Nanobody variants against the Listeria protein LMOf2365_1087

The target is the UPF0358 protein LMOf2365_1087 from Listeria monocytogenes serotype 4b.

Target sequence: MANKKIDHREEAVELLKQDAKRILQLIKVQMDNLTLPQCPAYEEVLDTQMYGLSREINFATRLGLIEPEEGKKLMSTLEKELSTLHELSMSKK

Starting nanobody, numbered sequentially rather than by an antibody scheme: QLQLVESGGGLVQAGGSMRLSCAASRNVRFQAMGWHRQAPGKQRELVAKIFFDLGVYADSVKGRFTISRDNTKNTVYLQMNSLKVEDTAVYYCAAESFSSSDPYWGQGTQVTVSS

Here is the predicted structure of the unmutated complex.
Amino acid sequence: MANKKIDHREEAVELLKQDAKRILQLIKVQMDNLTLPQCPAYEEVLDTQMYGLSREINFATRLGLIEPEEGKKLMSTLEKELSTLHELSMSKK
Amino acid sequence: QLQLVESGGGLVQAGGSMRLSCAASRNVRFQAMGWHRQAPGKQRELVAKIFFDLGVYADSVKGRFTISRDNTKNTVYLQMNSLKVEDTAVYYCAAESFSSSDPYWGQGTQVTVSS
């Protein structure tokens, strides 16, 4: 009875949201600063965060807390934003 | 400044359906968006929220309401089915801010469910 108010899906979505927002903020900062020299460590940080999120999504999906298509859409949207950032940074000196 | 404008409210018979829309003044594809409602004399309560396509719902509306979004129109929807008199309230659209604990709010749209 004590834990019937716990919504594990709601908790999972909140945690995934927090991690996705961190990635989006990192992308936004780079997008706002494209005229500055790009640091290779910044790309490594973004790639690491993306991999971590993919593992969290996989875990939540295996627990049945999110549907596979929900996870794929979240990742594909973030991957598209990261690809856009890489293309723009490559076109700058 | 993000502005949110709700529409689609009105009078509906119990058991009926209605769809609310929330138009955002700019791209909100990365915002967590939500619908809240406030009945007379009650506190505003969460109805549903969506992040990307991940929707979560209050227990009182699960199975009856569906939140969705169309990012090409900067619009969030609340499809309300099997409406009950208890669903009567002013419905508010909300958008989470990245840096603030205070969300952006719309002005609200009245939904009245008659028996």

Every structure and change in binding described here is a computational prediction, not a measurement.

The first variant carries F98D in the binder's CDR3, where the phenylalanine rests against target K21. The F98D form is predicted to grip the target far less tightly, so the starting design remains the incumbent, the best design so far. No reliable bound arrangement emerges. An aspartate near a lysine looks attractive, but this binder may depend on the ring to stay seated.

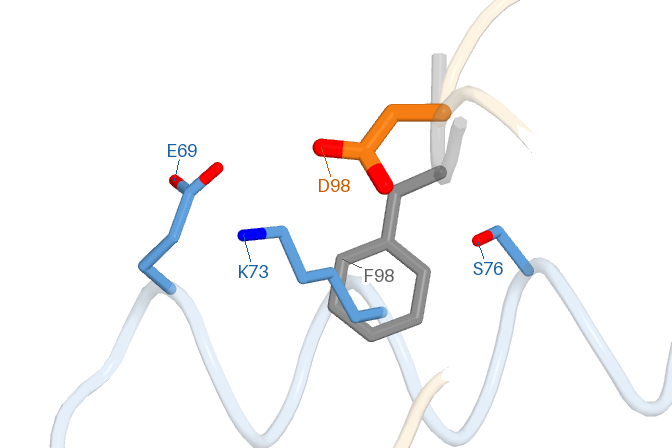
F98D and target E69, K73 and S76, with the binders superimposed, the old side chain gray, the new one orange and target residues blue. Throughout, dashed lines are the polar contacts of just the one model drawn; only those that persist from model to model count as bonds in the text.

A32W enlarges a CDR1 alanine that only grazes target K17. With this mutation, the modelled interaction is probably undermined, and the alanine stays. The tryptophan lies against target L24 and hydrogen-bonds to target E81, but the binder sits differently, suggesting that the original arrangement has no room for so large a ring.

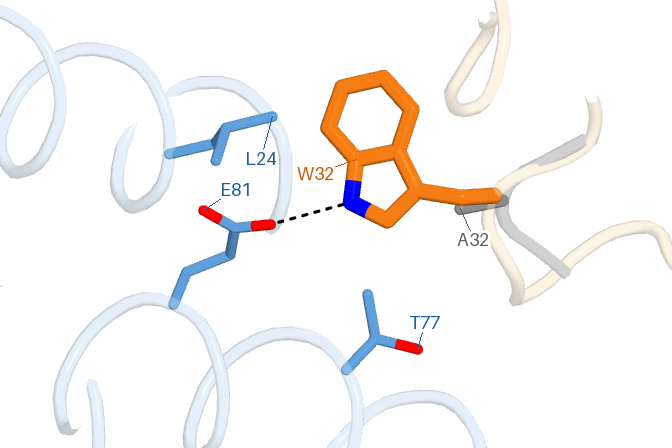
A32W with the binders superimposed, beside target L24, T77 and E81.

D53N removes the charge from a CDR2 aspartate lying against target E70 and K73. Put simply, D53N is expected to make the binder stick less tightly, and it is set aside. The asparagine still meets K73 and hydrogen-bonds to the backbone of E70. Other contacts appear, but binder F51 leaves target K21 and binder E96 loses its salt bridge to target K17. Those losses may outweigh the gains.

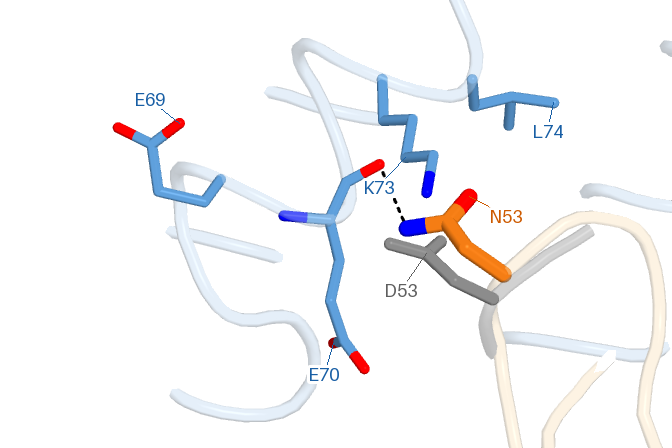
D53N with target E69, E70, K73 and L74.

K49I replaces a CDR2 lysine that forms a salt bridge with target E10 but also sits near the like charge of target K17. Under K49I, predicted affinity moves sharply downward, and the lysine is retained. The variant cannot be placed on the target with confidence. Pairing with E10 plausibly matters more here than relief from repulsion by K17.

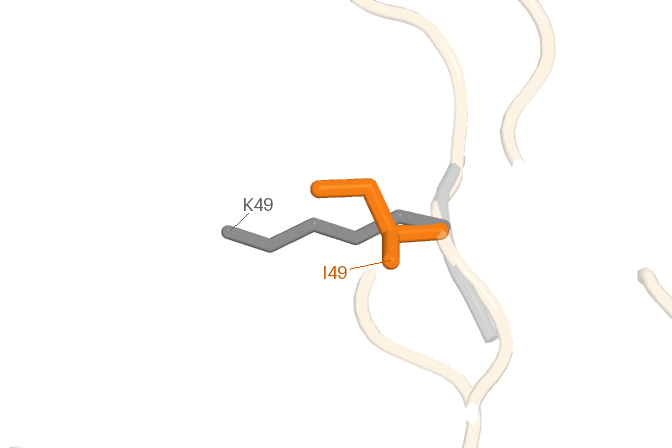
K49I with the binders superimposed and no target residue close enough to draw.

S97T+S101T changes two CDR3 serines: S97 brushes target K21, while S101 has no lasting contact. In this variant, computed recognition of the target is poorer than in the incumbent, and neither mutation is kept. Binder T97 makes a backbone hydrogen bond to K21, and T101 stays free. Among other shifts, binder F51 again leaves K21, a possible cost that cannot be assigned to either mutation alone.

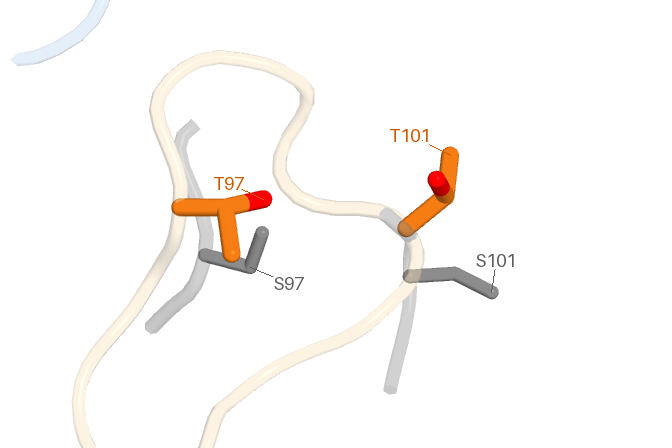
S97T+S101T, with no target residue within drawing range.

D53H puts a ring in place of the CDR2 aspartate beside target E70 and K73. Predicted binding trails far behind that of the incumbent, which stands. There is no dependable complex to inspect, but histidine may be too bulky for a site so close to the target helix.

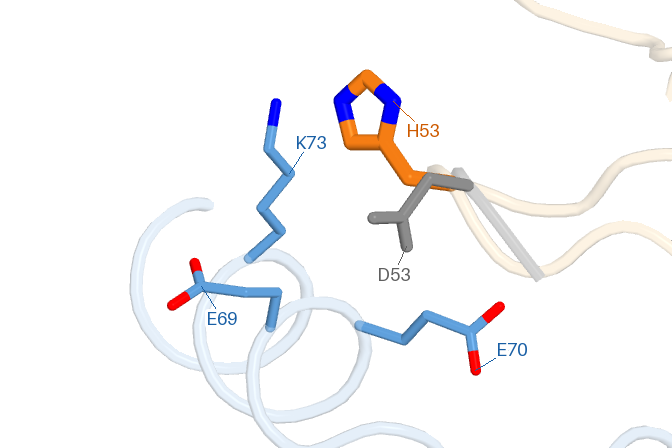
D53H with target E69, E70 and K73.

A32T+F52I alters the CDR1 alanine that grazes target K17 and a CDR2 phenylalanine lying on target L24, L74 and T77. This form is predicted to grip the target more tightly and becomes the incumbent. Binder T32 leans on K17 and hydrogen-bonds to it, I52 keeps contact with L74 and T77, and binder F30 also reaches T77. Threonine offers a hydroxyl without tryptophan's bulk, while isoleucine preserves a hydrophobic surface. Either or both could account for the gain.

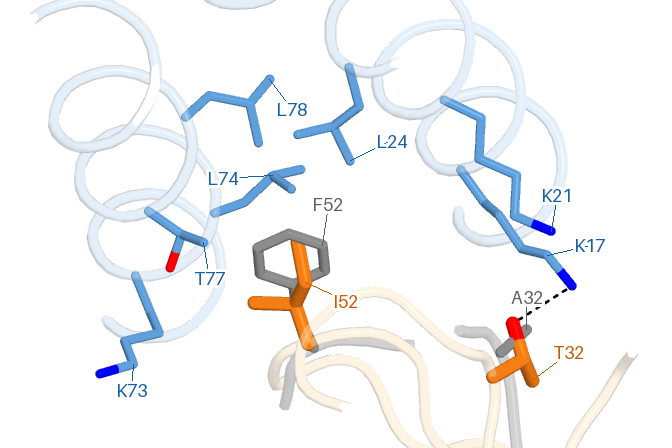
A32T+F52I with target K17, K21, L24, K73, L74, T77 and L78.

D53G removes the side chain of the CDR2 aspartate, which in the new incumbent rests on target K73. Due to D53G, the modelled interaction is slightly reinforced, and the mutation is carried forward. Glycine only skims target E70 and K73, and binder F30 slips off target T77. Since asparagine and histidine both fare poorly, the benefit may come from less crowding or a freer backbone.

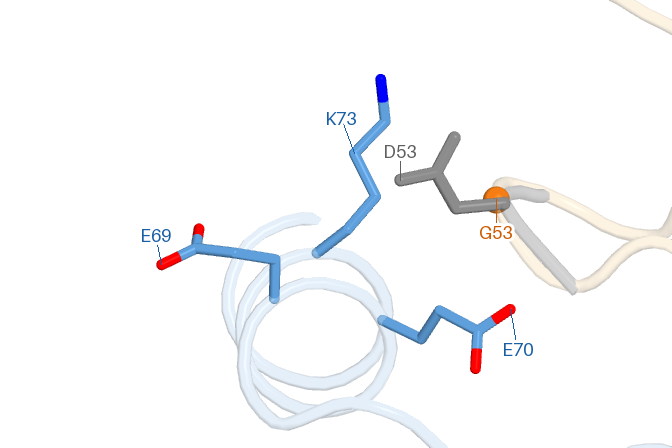
D53G with target E69, E70 and K73.

F98D is now made in the binder carrying A32T+F52I+D53G, where F98 still lies against target K21. This time it makes the binder stick more tightly in the prediction, and it joins the incumbent. Binder D98 forms a salt bridge with K21, and binder F30 gains a backbone hydrogen bond to the same lysine. Perhaps the intervening mutations seat the binder well enough for a charge pair to replace the ring. A mutation's effect in one background need not carry over to another.

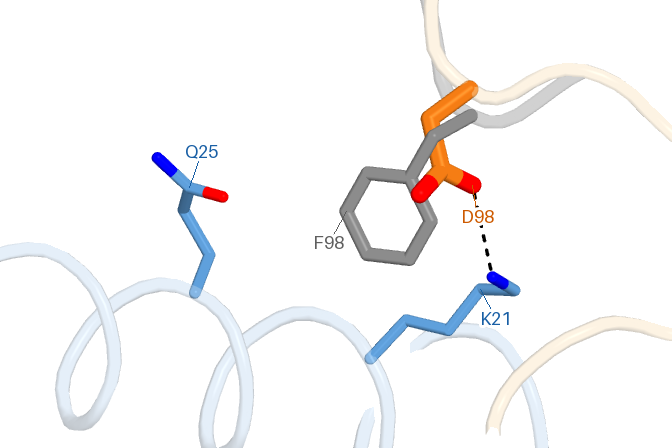
F98D with target K21 and Q25.

F51Y adds a hydroxyl to the CDR2 ring that sits on target K17, A20 and K21. Under F51Y, computed affinity moves downward, so phenylalanine stays. Tyrosine touches the same residues, but binder F30 loses its backbone hydrogen bond to K21 while gaining contact with target T77. The hydroxyl may fit poorly in this snug site and disturb its neighbours.

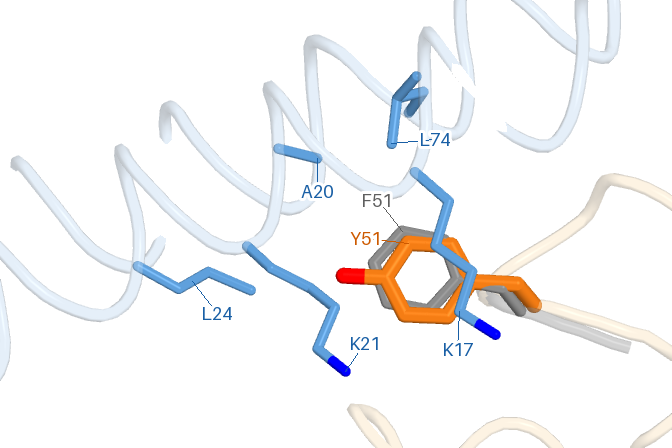
F51Y with target K17, A20, K21, L24 and L74.

F30D replaces the CDR1 phenylalanine whose ring meets target L24 and E81 and whose backbone bonds to target K21. In this variant, predicted recognition is poorer than in the incumbent, and the mutation is dropped. The aspartate keeps the K21 bond and the L24 contact but brings a negative charge close to E81, making repulsion the likely cost.

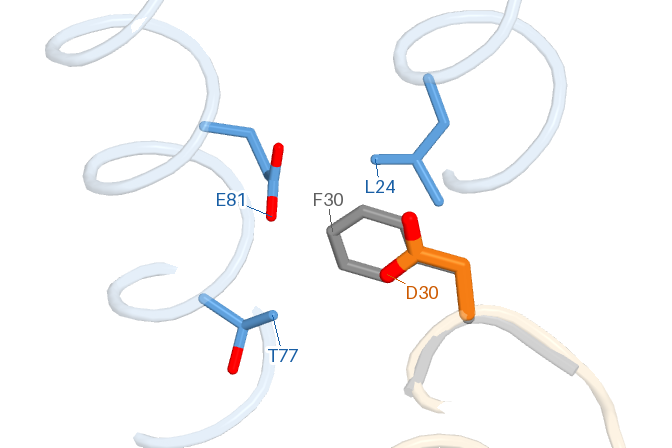
F30D with target L24, T77 and E81.

S99Y+S101T changes two CDR3 serines, neither in steady contact with the target. Modelled binding resembles that of the incumbent, which is retained. The new side chains find no lasting partners either, which probably explains why even a large tyrosine makes so little difference.

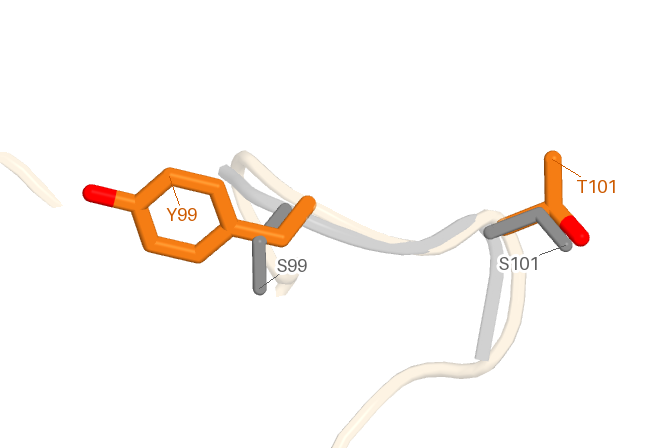
S99Y+S101T, with no target residue near enough to show.

F51D+V56I alters two CDR2 residues: the ring on target K17, A20 and K21, and the valine against target E10 and V13. This form is expected to grip the target far less tightly and is not kept. It settles into no convincing complex. Loss of the ring is a reasonable suspect, despite the nearby lysines that might welcome an aspartate, but neither mutation is tested alone.

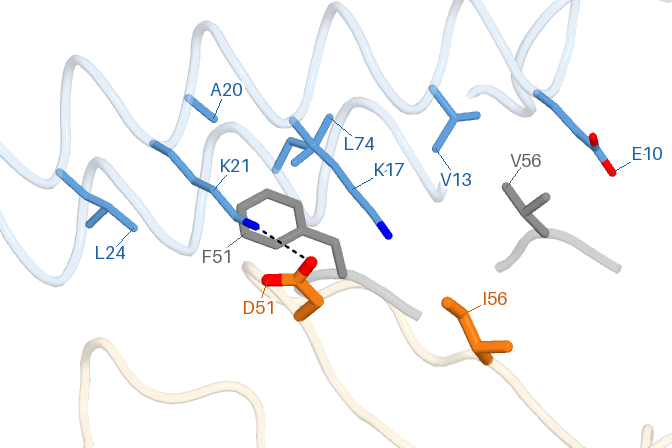
F51D+V56I with target E10, V13, K17, A20, K21, L24 and L74.

F51W enlarges that same binder ring against target K17, A20 and K21. Due to F51W, the predicted interaction is undermined, and the incumbent stands. Tryptophan keeps K17 and A20 and reaches target L16 and L74, but leaves K21. That lysine also loses its bonds to binder F30 and D98, and binder V56 parts from target V13. The larger ring seems to make room for itself at the expense of surrounding contacts.

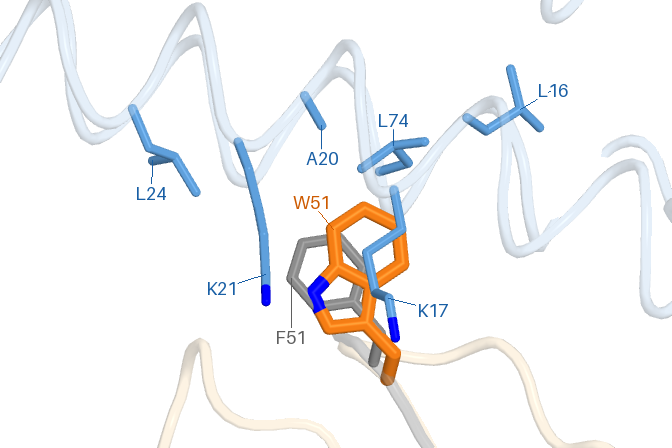
F51W with target L16, K17, A20, K21, L24 and L74.

F30N puts a neutral amide at the CDR1 position that contacts target K21, L24 and E81. Put simply, the binder is predicted to stick about as well as before, and the incumbent is unchanged. Asparagine keeps the L24 contact and hydrogen-bonds to E81, while binder E96 takes over the K21 salt bridge from binder D98. Read beside F30D, this suggests that the trouble there is the charge more than the missing ring.

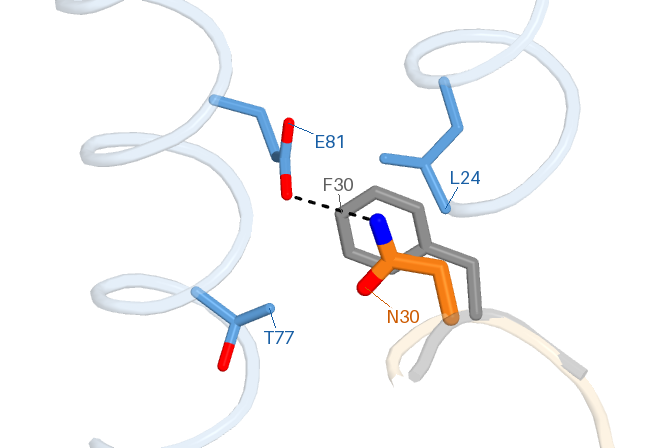
F30N with target L24, T77 and E81.

F51S+I52E changes adjacent CDR2 residues, the phenylalanine on target K17, A20 and K21 and the isoleucine on target K73, L74 and T77. Under this pair, computed affinity moves steeply downward, and neither mutation is adopted. No trustworthy bound structure results. Together they probably strip away the hydrophobic centre of the interface, though their separate shares are unknown.

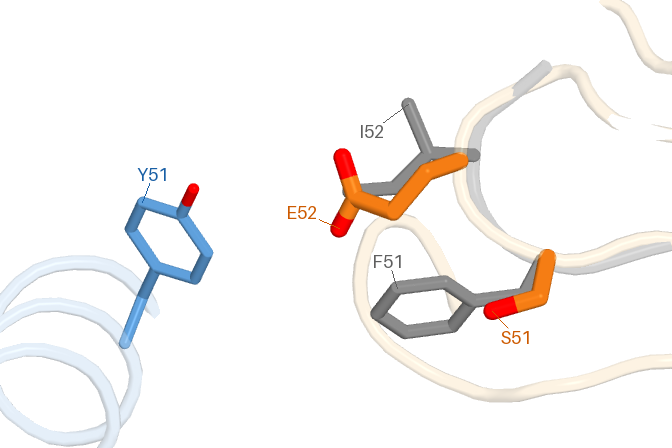
F51S+I52E with the binders superimposed, beside target Y51.

The best design overall carries A32T+F52I+D53G+F98D. It is predicted to bind far better than the starting nanobody, with a confidently modelled interface.

Final sequence: QLQLVESGGGLVQAGGSMRLSCAASRNVRFQTMGWHRQAPGKQRELVAKIFIGLGVYADSVKGRFTISRDNTKNTVYLQMNSLKVEDTAVYYCAAESDSSSDPYWGQGTQVTVSS

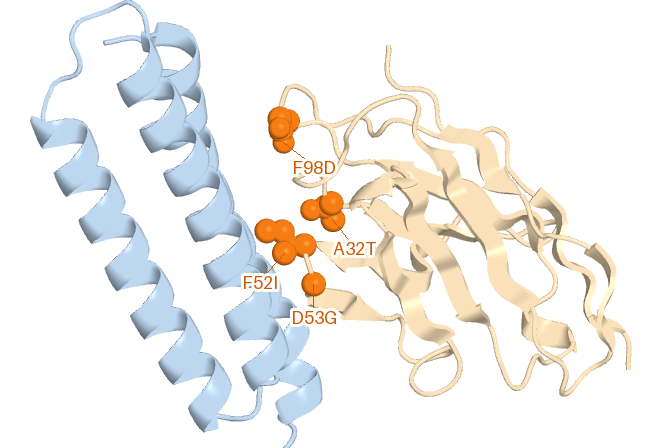
The whole final complex, with the target pale blue, the binder pale orange and the side chains that differ from the start as orange spheres.

The predictions favor a binder that lays closely fitted hydrophobic side chains across the target's helices. In CDR2, F51 sits on target K17, A20 and K21, and is preferred over tyrosine and tryptophan. Binder I52 covers target K73, L74 and T77, while binder L54 and V56 meet target V13 and the binder's G55 backbone bonds to target R9. At binder position 53, glycine has a slight edge over aspartate, and asparagine and especially histidine are best avoided.

Around this centre, the predictions favor polar partners for the target's charges. Binder T32 and E96 engage target K17, and binder R29 pairs with target E81. Binder D98 pairs with target K21, but helps only in the background carrying the other retained mutations. Binder position 30 accepts phenylalanine or asparagine, and binder K49 is worth keeping, although its starting salt bridge is not among the final contacts. The things to avoid are an acid facing target E81, probably a bulky residue at binder position 32, and combinations that trade the hydrophobic centre for small polar or charged side chains.